The target is a dehydrogenase from Marinobacterium, or possibly one domain of it: MKIQPKPSIVPLPAPRFLPRRTRTKLLPLEPCVTNSHAFHLNLLKIAYNNLTQQADFKDDQVESVNIEFLNQFASLVEAYEQHQPGAYDQGQDVLVRMVRSYPQYVHLVARDLFWLFGGECLHFMSDEEIGQFQQLDEALSEAEAQQHEVDYLQLRQAVLDPGSDTRH

The starting binder is an 88-residue minibinder: MEEIIAILASGPAPSQAERDFLRFLTSFLEFMYERALEEGGRSEREIAVELVERGRRLARRRLYPELPPSQREAWERRFERARRFAEQ

Folding the sequences together gives this model.
């Protein structure tokens, strides 16, 4: 049984910039991230960019399996950006493979992405976390139904950060 | 829970949005049902009814914006059938 006595509500992972010239180019981030799709696209790009800076992915003798995974991840980012059919299946596959084969790097992936893609990704989330993200989805729907301008980050912080301003 | 998922998946040739949502919903229902049973303290019926209603709220958020009103009504009927089955 995996119990989280305290919610894992943390600030979004910041991009970890490591000044190293690599063969893999960093993905440009979206400049304005007020809507949910752009926000999640940036989370994917941040995770990919941080991953490319890790030891397994940036030395001169990168194994072919790691290159293949980076390509799989990049393909996911493109599929999600373009709203391609099957992008959510790709997301599940990438995140599950990351947990299974790259557990030391899972912390580079925001929890929002596990919720977004669902499926087997939910195995890696606590009941409390899942409940909080469902509350966030419902709050987004309510705000959109009232035709309010939605700032996903502000709403996320209000729902997921009970230590600052609880709105339950 | 398998029968509830079958009811929810029973529609005609689903669109891509519906297929994506069904994959999410199926995993959500199966996972949450098993966790709730392991936790104990609630009957299978109580858990199933709760999860059908949570799934309905998720559909309203994630799926219905992609559907015309007639298909939203069809999905509401599927959720209602699933709820009635769960209450047995």
């Amino acid at each position: 049984m995996k119990i989280q006595p305290k919610p894992s509500i943390v600030p979004l992972p910041a991009p970890r910039f490591l000044p190293r010239r690599t063969r893999t180019k960093l993905l440009p981030l979206e400049p304005c991230v007020t809507n949910s799709h752009a926000f999640h696209l940036n989370l994917l790009k941040i995770a990919y960019n941080n991953l490319t800076q890790q030891a397994d992915f940036k030395d001169d003798q990168v194994e072919s399996v790691n290159i293949e995974f980076l390509n799989q991840f990049a393909s996911l980012v493109e599929a999600y950006e373009q709203h391609q059919p099957g992008a959510y299946d790709q997301g599940q596959d990438v995140l599950v493979r990351m947990v299974r084969s790259y557990p030391q790097y899972v912390h580079l992936v925001a929890r929002d992405l596990f919720w977004l893609f669902g499926g087997e990704c939910l195995h890696f989330m606590s009941d409390e976390e899942i409940g909080q993200f469902q509350q966030l989805d419902e709050a987004l729907s309510e705000a959109e139904a009232q035709q309010h301008e939605v700032d996903y980050l502000q709403l996320r912080q209000a729902v997921l950060d009970p230590g600052s301003d609880t709105r339950h | 829970m398998e029968e509830i998922i079958a009811i929810l998946a029973s529609g005609p040739a689903p669109s891509q949005a519906e297929r994506d949502f069904l994959r999410f919903l199926t995993s959500f229902l199966e996972f949450m049902y098993e966790r709730a049973l392991e936790e104990g303290g609630r009957s299978e019926r109580e858990i199933a009814v709760e999860l059908v209603e949570r799934g309905r709220r998720l559909a309203r958020r994630r799926l219905y914006p992609e559907l015309p009103p007639s298909q939203r009504e069809a999905w509401e009927r599927r959720f209602e059938r699933a709820r009635r089955f769960a209450e047995q």

The target site is mostly helical, with hydrophobic residues such as Trp115, Leu122 and Ile130 alongside the acidic Asp89, Asp127, Asp137 and Glu138. All structures and outcomes here are computed rather than measured. Each design is compared with the reference, the best binder so far. Initially that is the starting binder, which cannot be placed reliably on the target.

Q: Is Arg35Val, in the binder's second helix, likely to make it stickier toward the target?

A: No, it is predicted to be less sticky. A long, positive side chain becomes short and nonpolar, which may be a poor trade against an acidic site. Neither version has a dependable pose to confirm this.

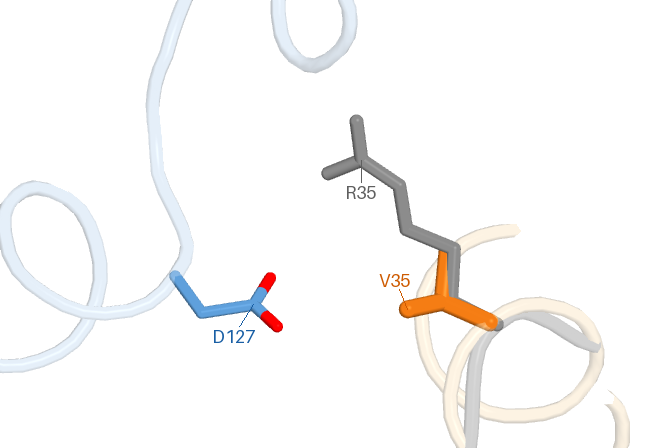
Arg35Val is shown with target Asp127 and the old binder laid onto the new pose, with the old side chain gray, the new one orange and target residues blue. Here and below, any dashes link polar atoms that lie close in one sampled model; the description keeps to bonds found in a majority of the models.

Q: Claim: Arg61Met, in the binder's third helix, and the reference are predicted to bind about equally. True or false?

A: True, about equally. Methionine drops the charge but stays long and flexible, suggesting that the charge brings little net benefit. The pose remains uncertain, and the reference stands.

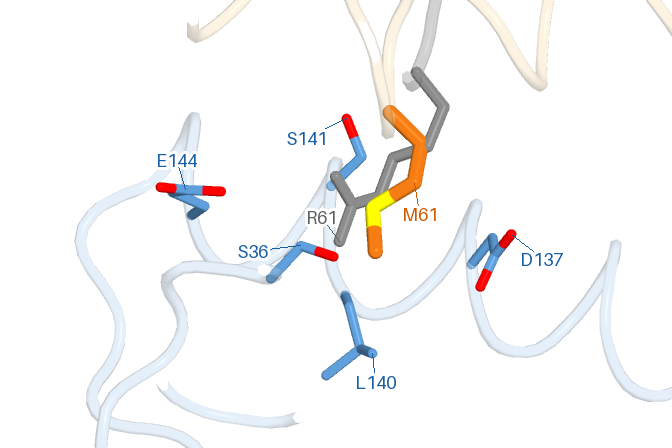
Arg61Met is shown with target Asp137, Leu140, Ser141 and Glu144.

Q: Is the Arg61Lys design expected to bind more tightly than the reference?

A: No; predicted binding is weaker. Lysine keeps the positive charge and much of the length, so charge alone seems a poor guide here. No reliable contacts explain the difference.

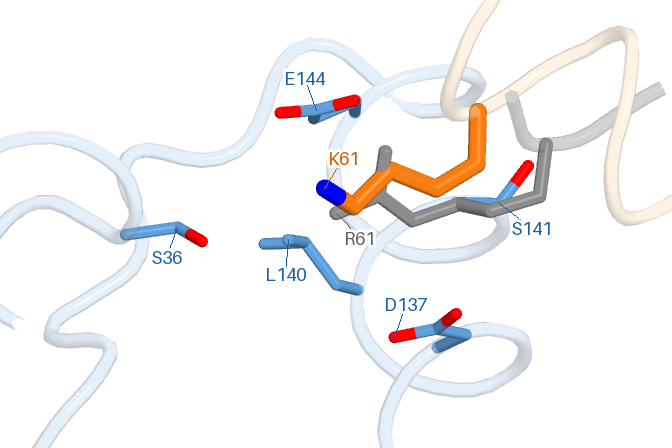
Arg61Lys appears with target Asp137, Leu140, Ser141 and Glu144.

Q: Is Leu58Asn, in the third helix, likely to make the binder stickier?

A: No, it is expected to be less sticky. Asparagine is polar and suits helices less well than leucine. The swap may cost hydrophobic packing or helix stability, but the pose is too uncertain to tell.

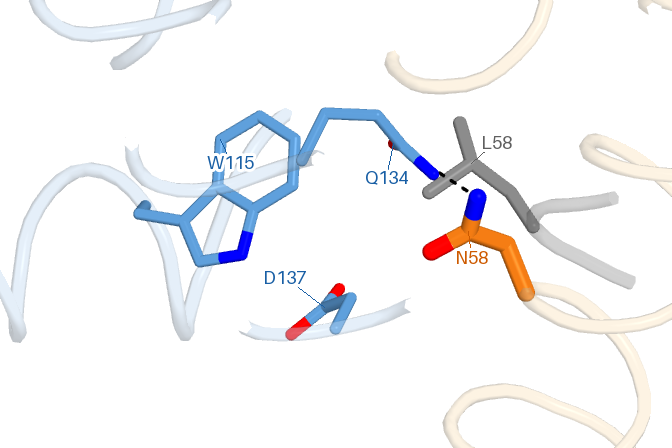
Leu58Asn is drawn with target Trp115, Gln134 and Asp137.

Q: Claim: Arg57His, next door in the same helix, leaves predicted binding about the same. True or false?

A: False; the design is predicted to bind worse. Histidine is shorter and mostly uncharged, so it may be less able to pair with target acids. That inference rests on chemistry alone.

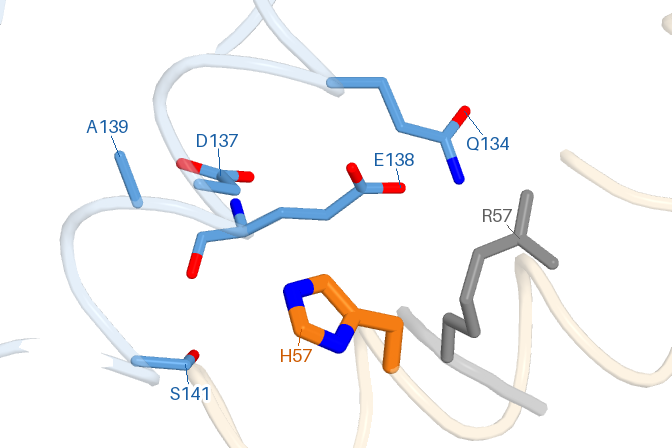
Arg57His is shown with target Gln134, Asp137, Glu138 and Ser141.

Q: Does modelling have Arg57Gly binding more tightly than the reference?

A: No; computed binding is weaker. Glycine removes the side chain altogether and tends to loosen a helix. Without a settled pose, either could be responsible.

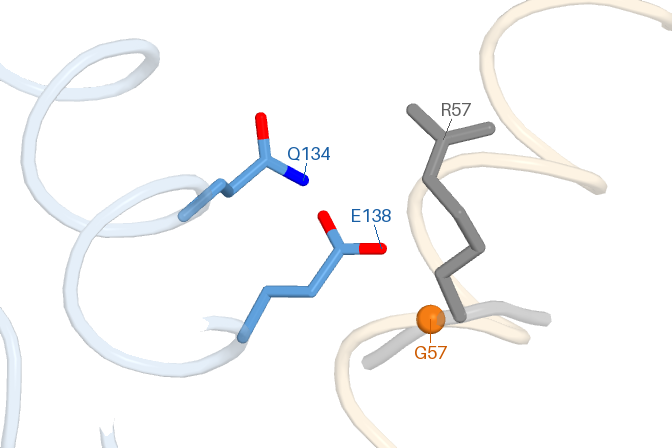
Arg57Gly appears with target Gln134 and Glu138.

Q: Is Phe28Tyr, in the second helix, likely to make the binder stickier?

A: No, the prediction is less sticky. Tyrosine adds only a hydroxyl to the ring, but burying that group without a hydrogen-bond partner is costly. This is a possible cause, though neither binder is placed with confidence.

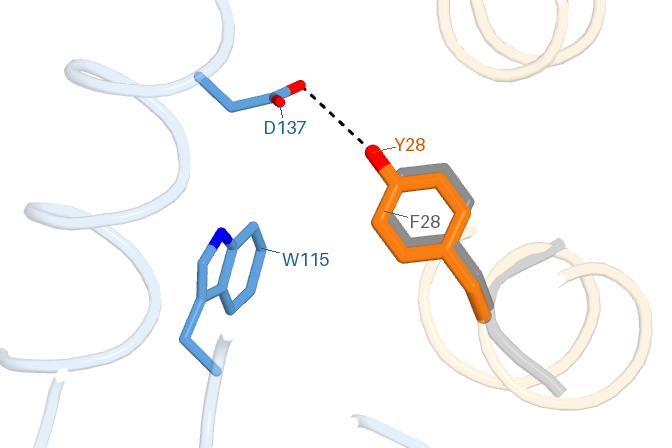
Phe28Tyr is drawn with target Trp115 and Asp137, with the old binder overlaid on the new pose.

Q: Claim: the Leu58Tyr design and the reference have about equal predicted affinity. True or false?

A: False; its predicted affinity is lower. Both a small amide and a bulky aromatic ring now trail leucine, suggesting a preference for a medium-sized, nonpolar side chain. The contacts remain unresolved.

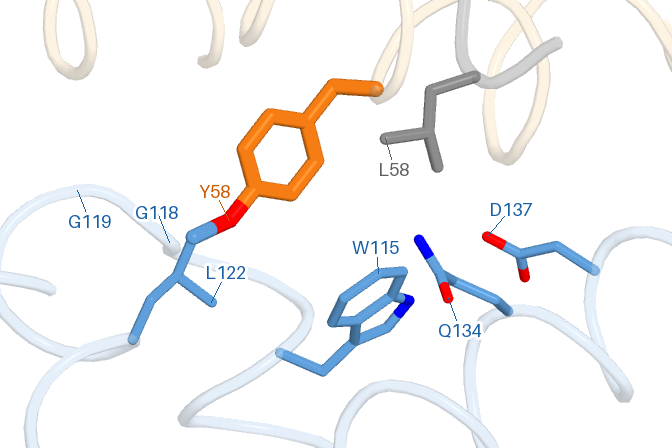
Leu58Tyr is shown with target Trp115, Leu122, Gln134 and Asp137.

Q: Is Arg23Tyr, in the binder's second helix, predicted to tighten binding?

A: No; modelled binding is weaker. Tyrosine can form hydrogen bonds but cannot replace arginine in a salt bridge. The lost charge may matter, although these uncertain poses establish no partner for it.

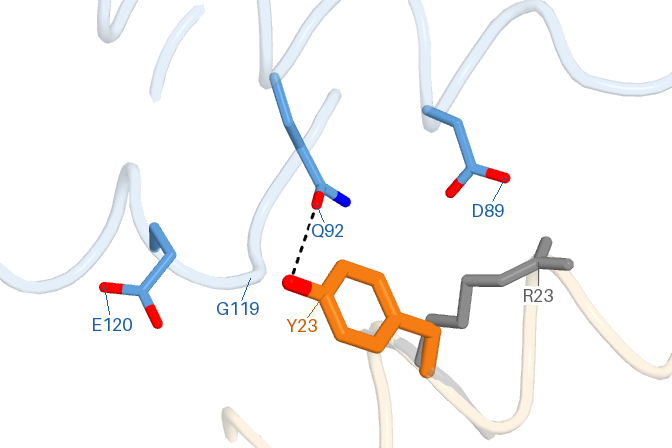
Arg23Tyr appears with target Asp89, Gln92, Gly119 and Glu120.

Q: Is Arg61Glu likely to make the binder stickier?

A: No, it is computed to be less sticky. Reversing the charge could bring repulsion from the acidic site. That cannot explain why lysine also trails arginine, and no trustworthy pose settles the matter.

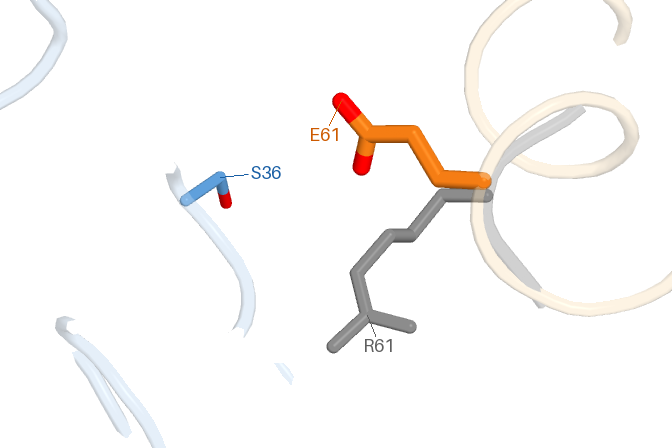
Arg61Glu is shown with target Ser36, with the old binder superimposed on the new pose.

Q: Claim: Met32Gln, in the binder's second helix, roughly matches the reference in predicted binding. True or false?

A: False; it is predicted to bind worse. Glutamine is close to methionine in size but ends in a polar amide. Hydrophobic character therefore seems to matter here, though the binder's placement is still unclear.

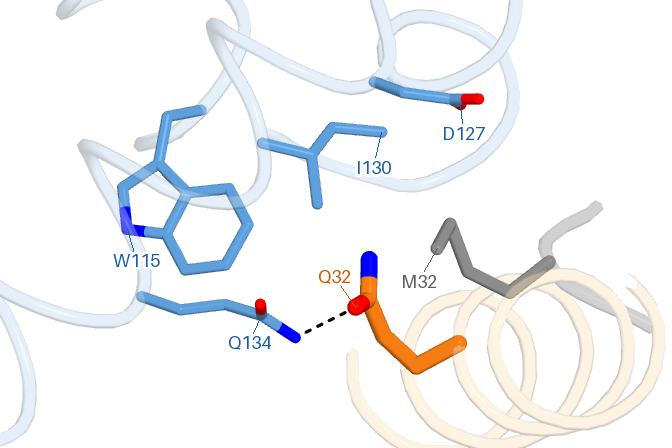
Met32Gln is drawn with target Trp115, Asp127, Ile130 and Gln134.

Q: Is the Arg57Tyr design expected to bind more tightly than the reference?

A: No; predicted binding is weaker, again without a reliable pose. Histidine, glycine and tyrosine differ widely in size, yet all give up arginine's flexible, positive reach, which is plausibly their shared problem. The starting binder remains the reference.

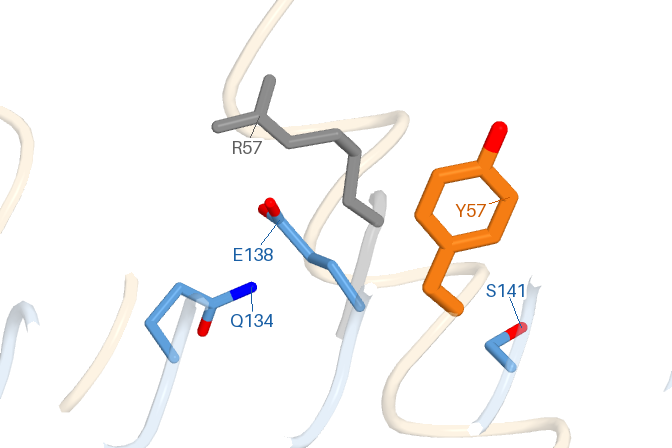
Arg57Tyr appears with target Gln134, Glu138 and Ser141.

Q: Is Arg61Val likely to make the binder stickier?

A: Yes, it is predicted to be far stickier, and this design becomes the reference. The binder now has a well-defined pose, in which Val61 rests against target Asp137, Glu138 and Ser141.

Two acidic neighbours might seem to call for a positive charge, but acidic side chains also have carbon stems to pack against. Arginine, lysine, glutamate and methionine are all longer than valine, and methionine shows that removing the charge is not enough. A compact, nonpolar side chain probably lets the binder's helix settle against the target's.

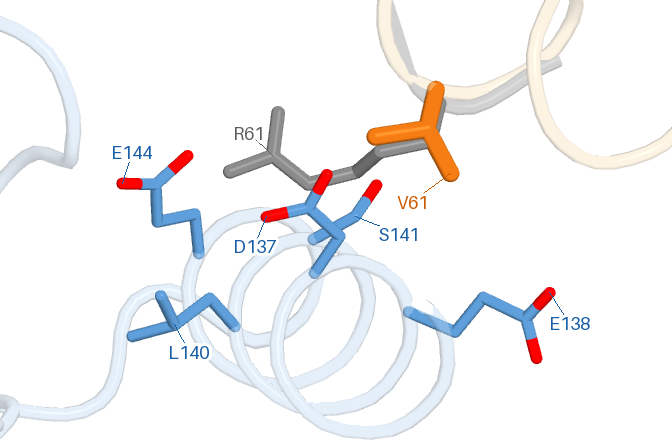
Arg61Val is shown with target Asp137, Glu138, Leu140, Ser141 and Glu144.

Q: Claim: adding Ser70Glu, in the binder's fourth helix, leaves predicted binding about equal to that of the Val61 reference. True or false?

A: False; the design is predicted to bind worse, so Ser70 stays. Neither serine nor glutamate makes a lasting contact with the target. Elsewhere, binder Arg54 gains packing against target Gln134, and binder Glu39 is no longer close to the like-charged target Asp127. Both changes look helpful, so the contacts do not explain the result.

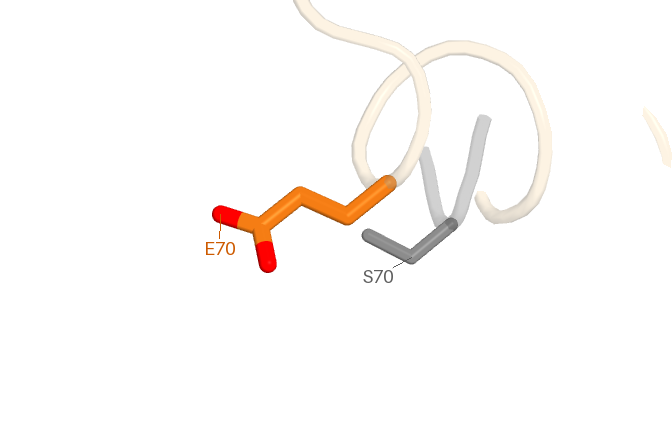
Ser70Glu is shown with no target residue near enough to draw.

Q: With Phe31Leu in its second helix, is the binder predicted to bind more tightly than the reference?

A: Yes, predicted binding is far tighter, and Leu31 joins Val61 in the reference. Phe31 lies against target Leu122, His123 and Ile130, whereas leucine keeps only Leu122 and His123. Binder Arg35 also loses its packing against target Asp127.

No added contact accounts for the gain. One reading is that the smaller, more adaptable leucine fits this hydrophobic patch without the crowding of a rigid ring.

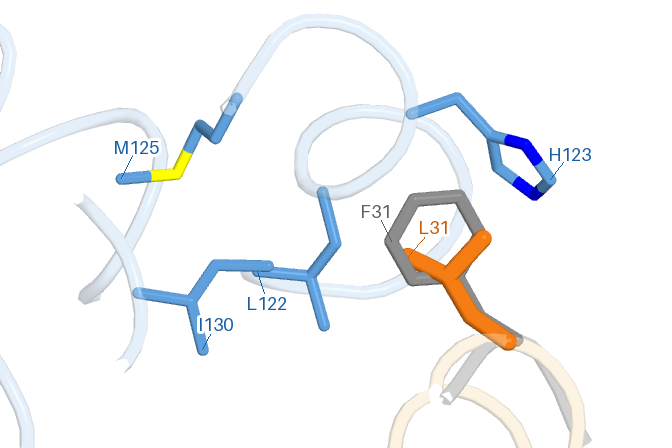
Phe31Leu is drawn with target Leu122, His123, Met125 and Ile130.

Q: Is Arg54His, in the third helix, likely to make the binder stickier?

A: No, it is predicted to be far less sticky, and Arg54 is kept. Arginine forms hydrogen bonds with target Gln134, including through backbone, while histidine only grazes that residue. Binder Phe28 also loses contact with target Ile130, and binder Val61 with target Ser141. A new hydrogen bond from binder Arg35 to the backbone of target Leu122 apparently does not compensate. Histidine is probably too short to hold Gln134, allowing the wider interface to shift.

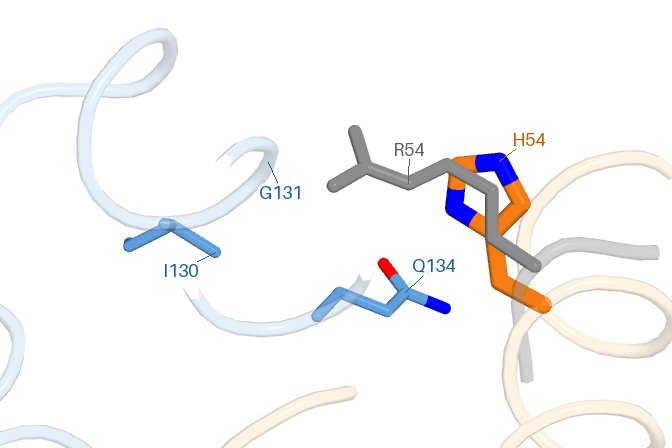
Arg54His appears with target Ile130, Gly131 and Gln134.

The best design overall is Phe31Leu/Arg61Val, which has a confidently modelled interface and is predicted to bind far better than the start: MEEIIAILASGPAPSQAERDFLRFLTSFLELMYERALEEGGRSEREIAVELVERGRRLARVRLYPELPPSQREAWERRFERARRFAEQ

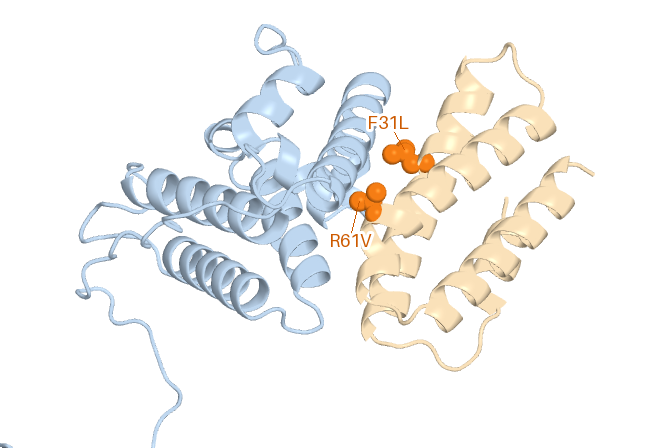
The whole final complex is shown with the target pale blue, the binder pale orange and the Phe31Leu/Arg61Val side chains as orange spheres.

Against this target, the predictions favor a hydrophobic centre supplied by the binder's second and third helices. Binder Phe24, Phe28 and Leu58 gather around target Trp115. Phe28 also meets target Leu122 and Ile130, and binder Met32 lies against target Asp127 and Ile130. This arrangement plausibly explains why adding polar groups at binder positions 28, 32 and 58 weakens predicted binding. Size appears to matter too: leucine is preferred to phenylalanine at binder position 31, and valine to every longer side chain tried at 61.

Around that centre, the predictions favor arginines with the reach for salt bridges and hydrogen bonds. Binder Arg23, Arg35, Arg57 and Arg62 pair with target Asp89, Asp127, Glu138 and Asp137, respectively, while binder Arg54 holds target Gln134. Arg35 also bonds to the target backbone at Met125, and Arg62 at Trp115 and Leu116. The roles of Phe24 and Arg62 rest on the modelled structure alone, since neither is varied.

The predictions argue against giving up the arginines at binder positions 23, 35, 54 and 57, against making the hydrophobic centre more polar, and against a long or charged side chain at 61, however acidic its neighbours on the target.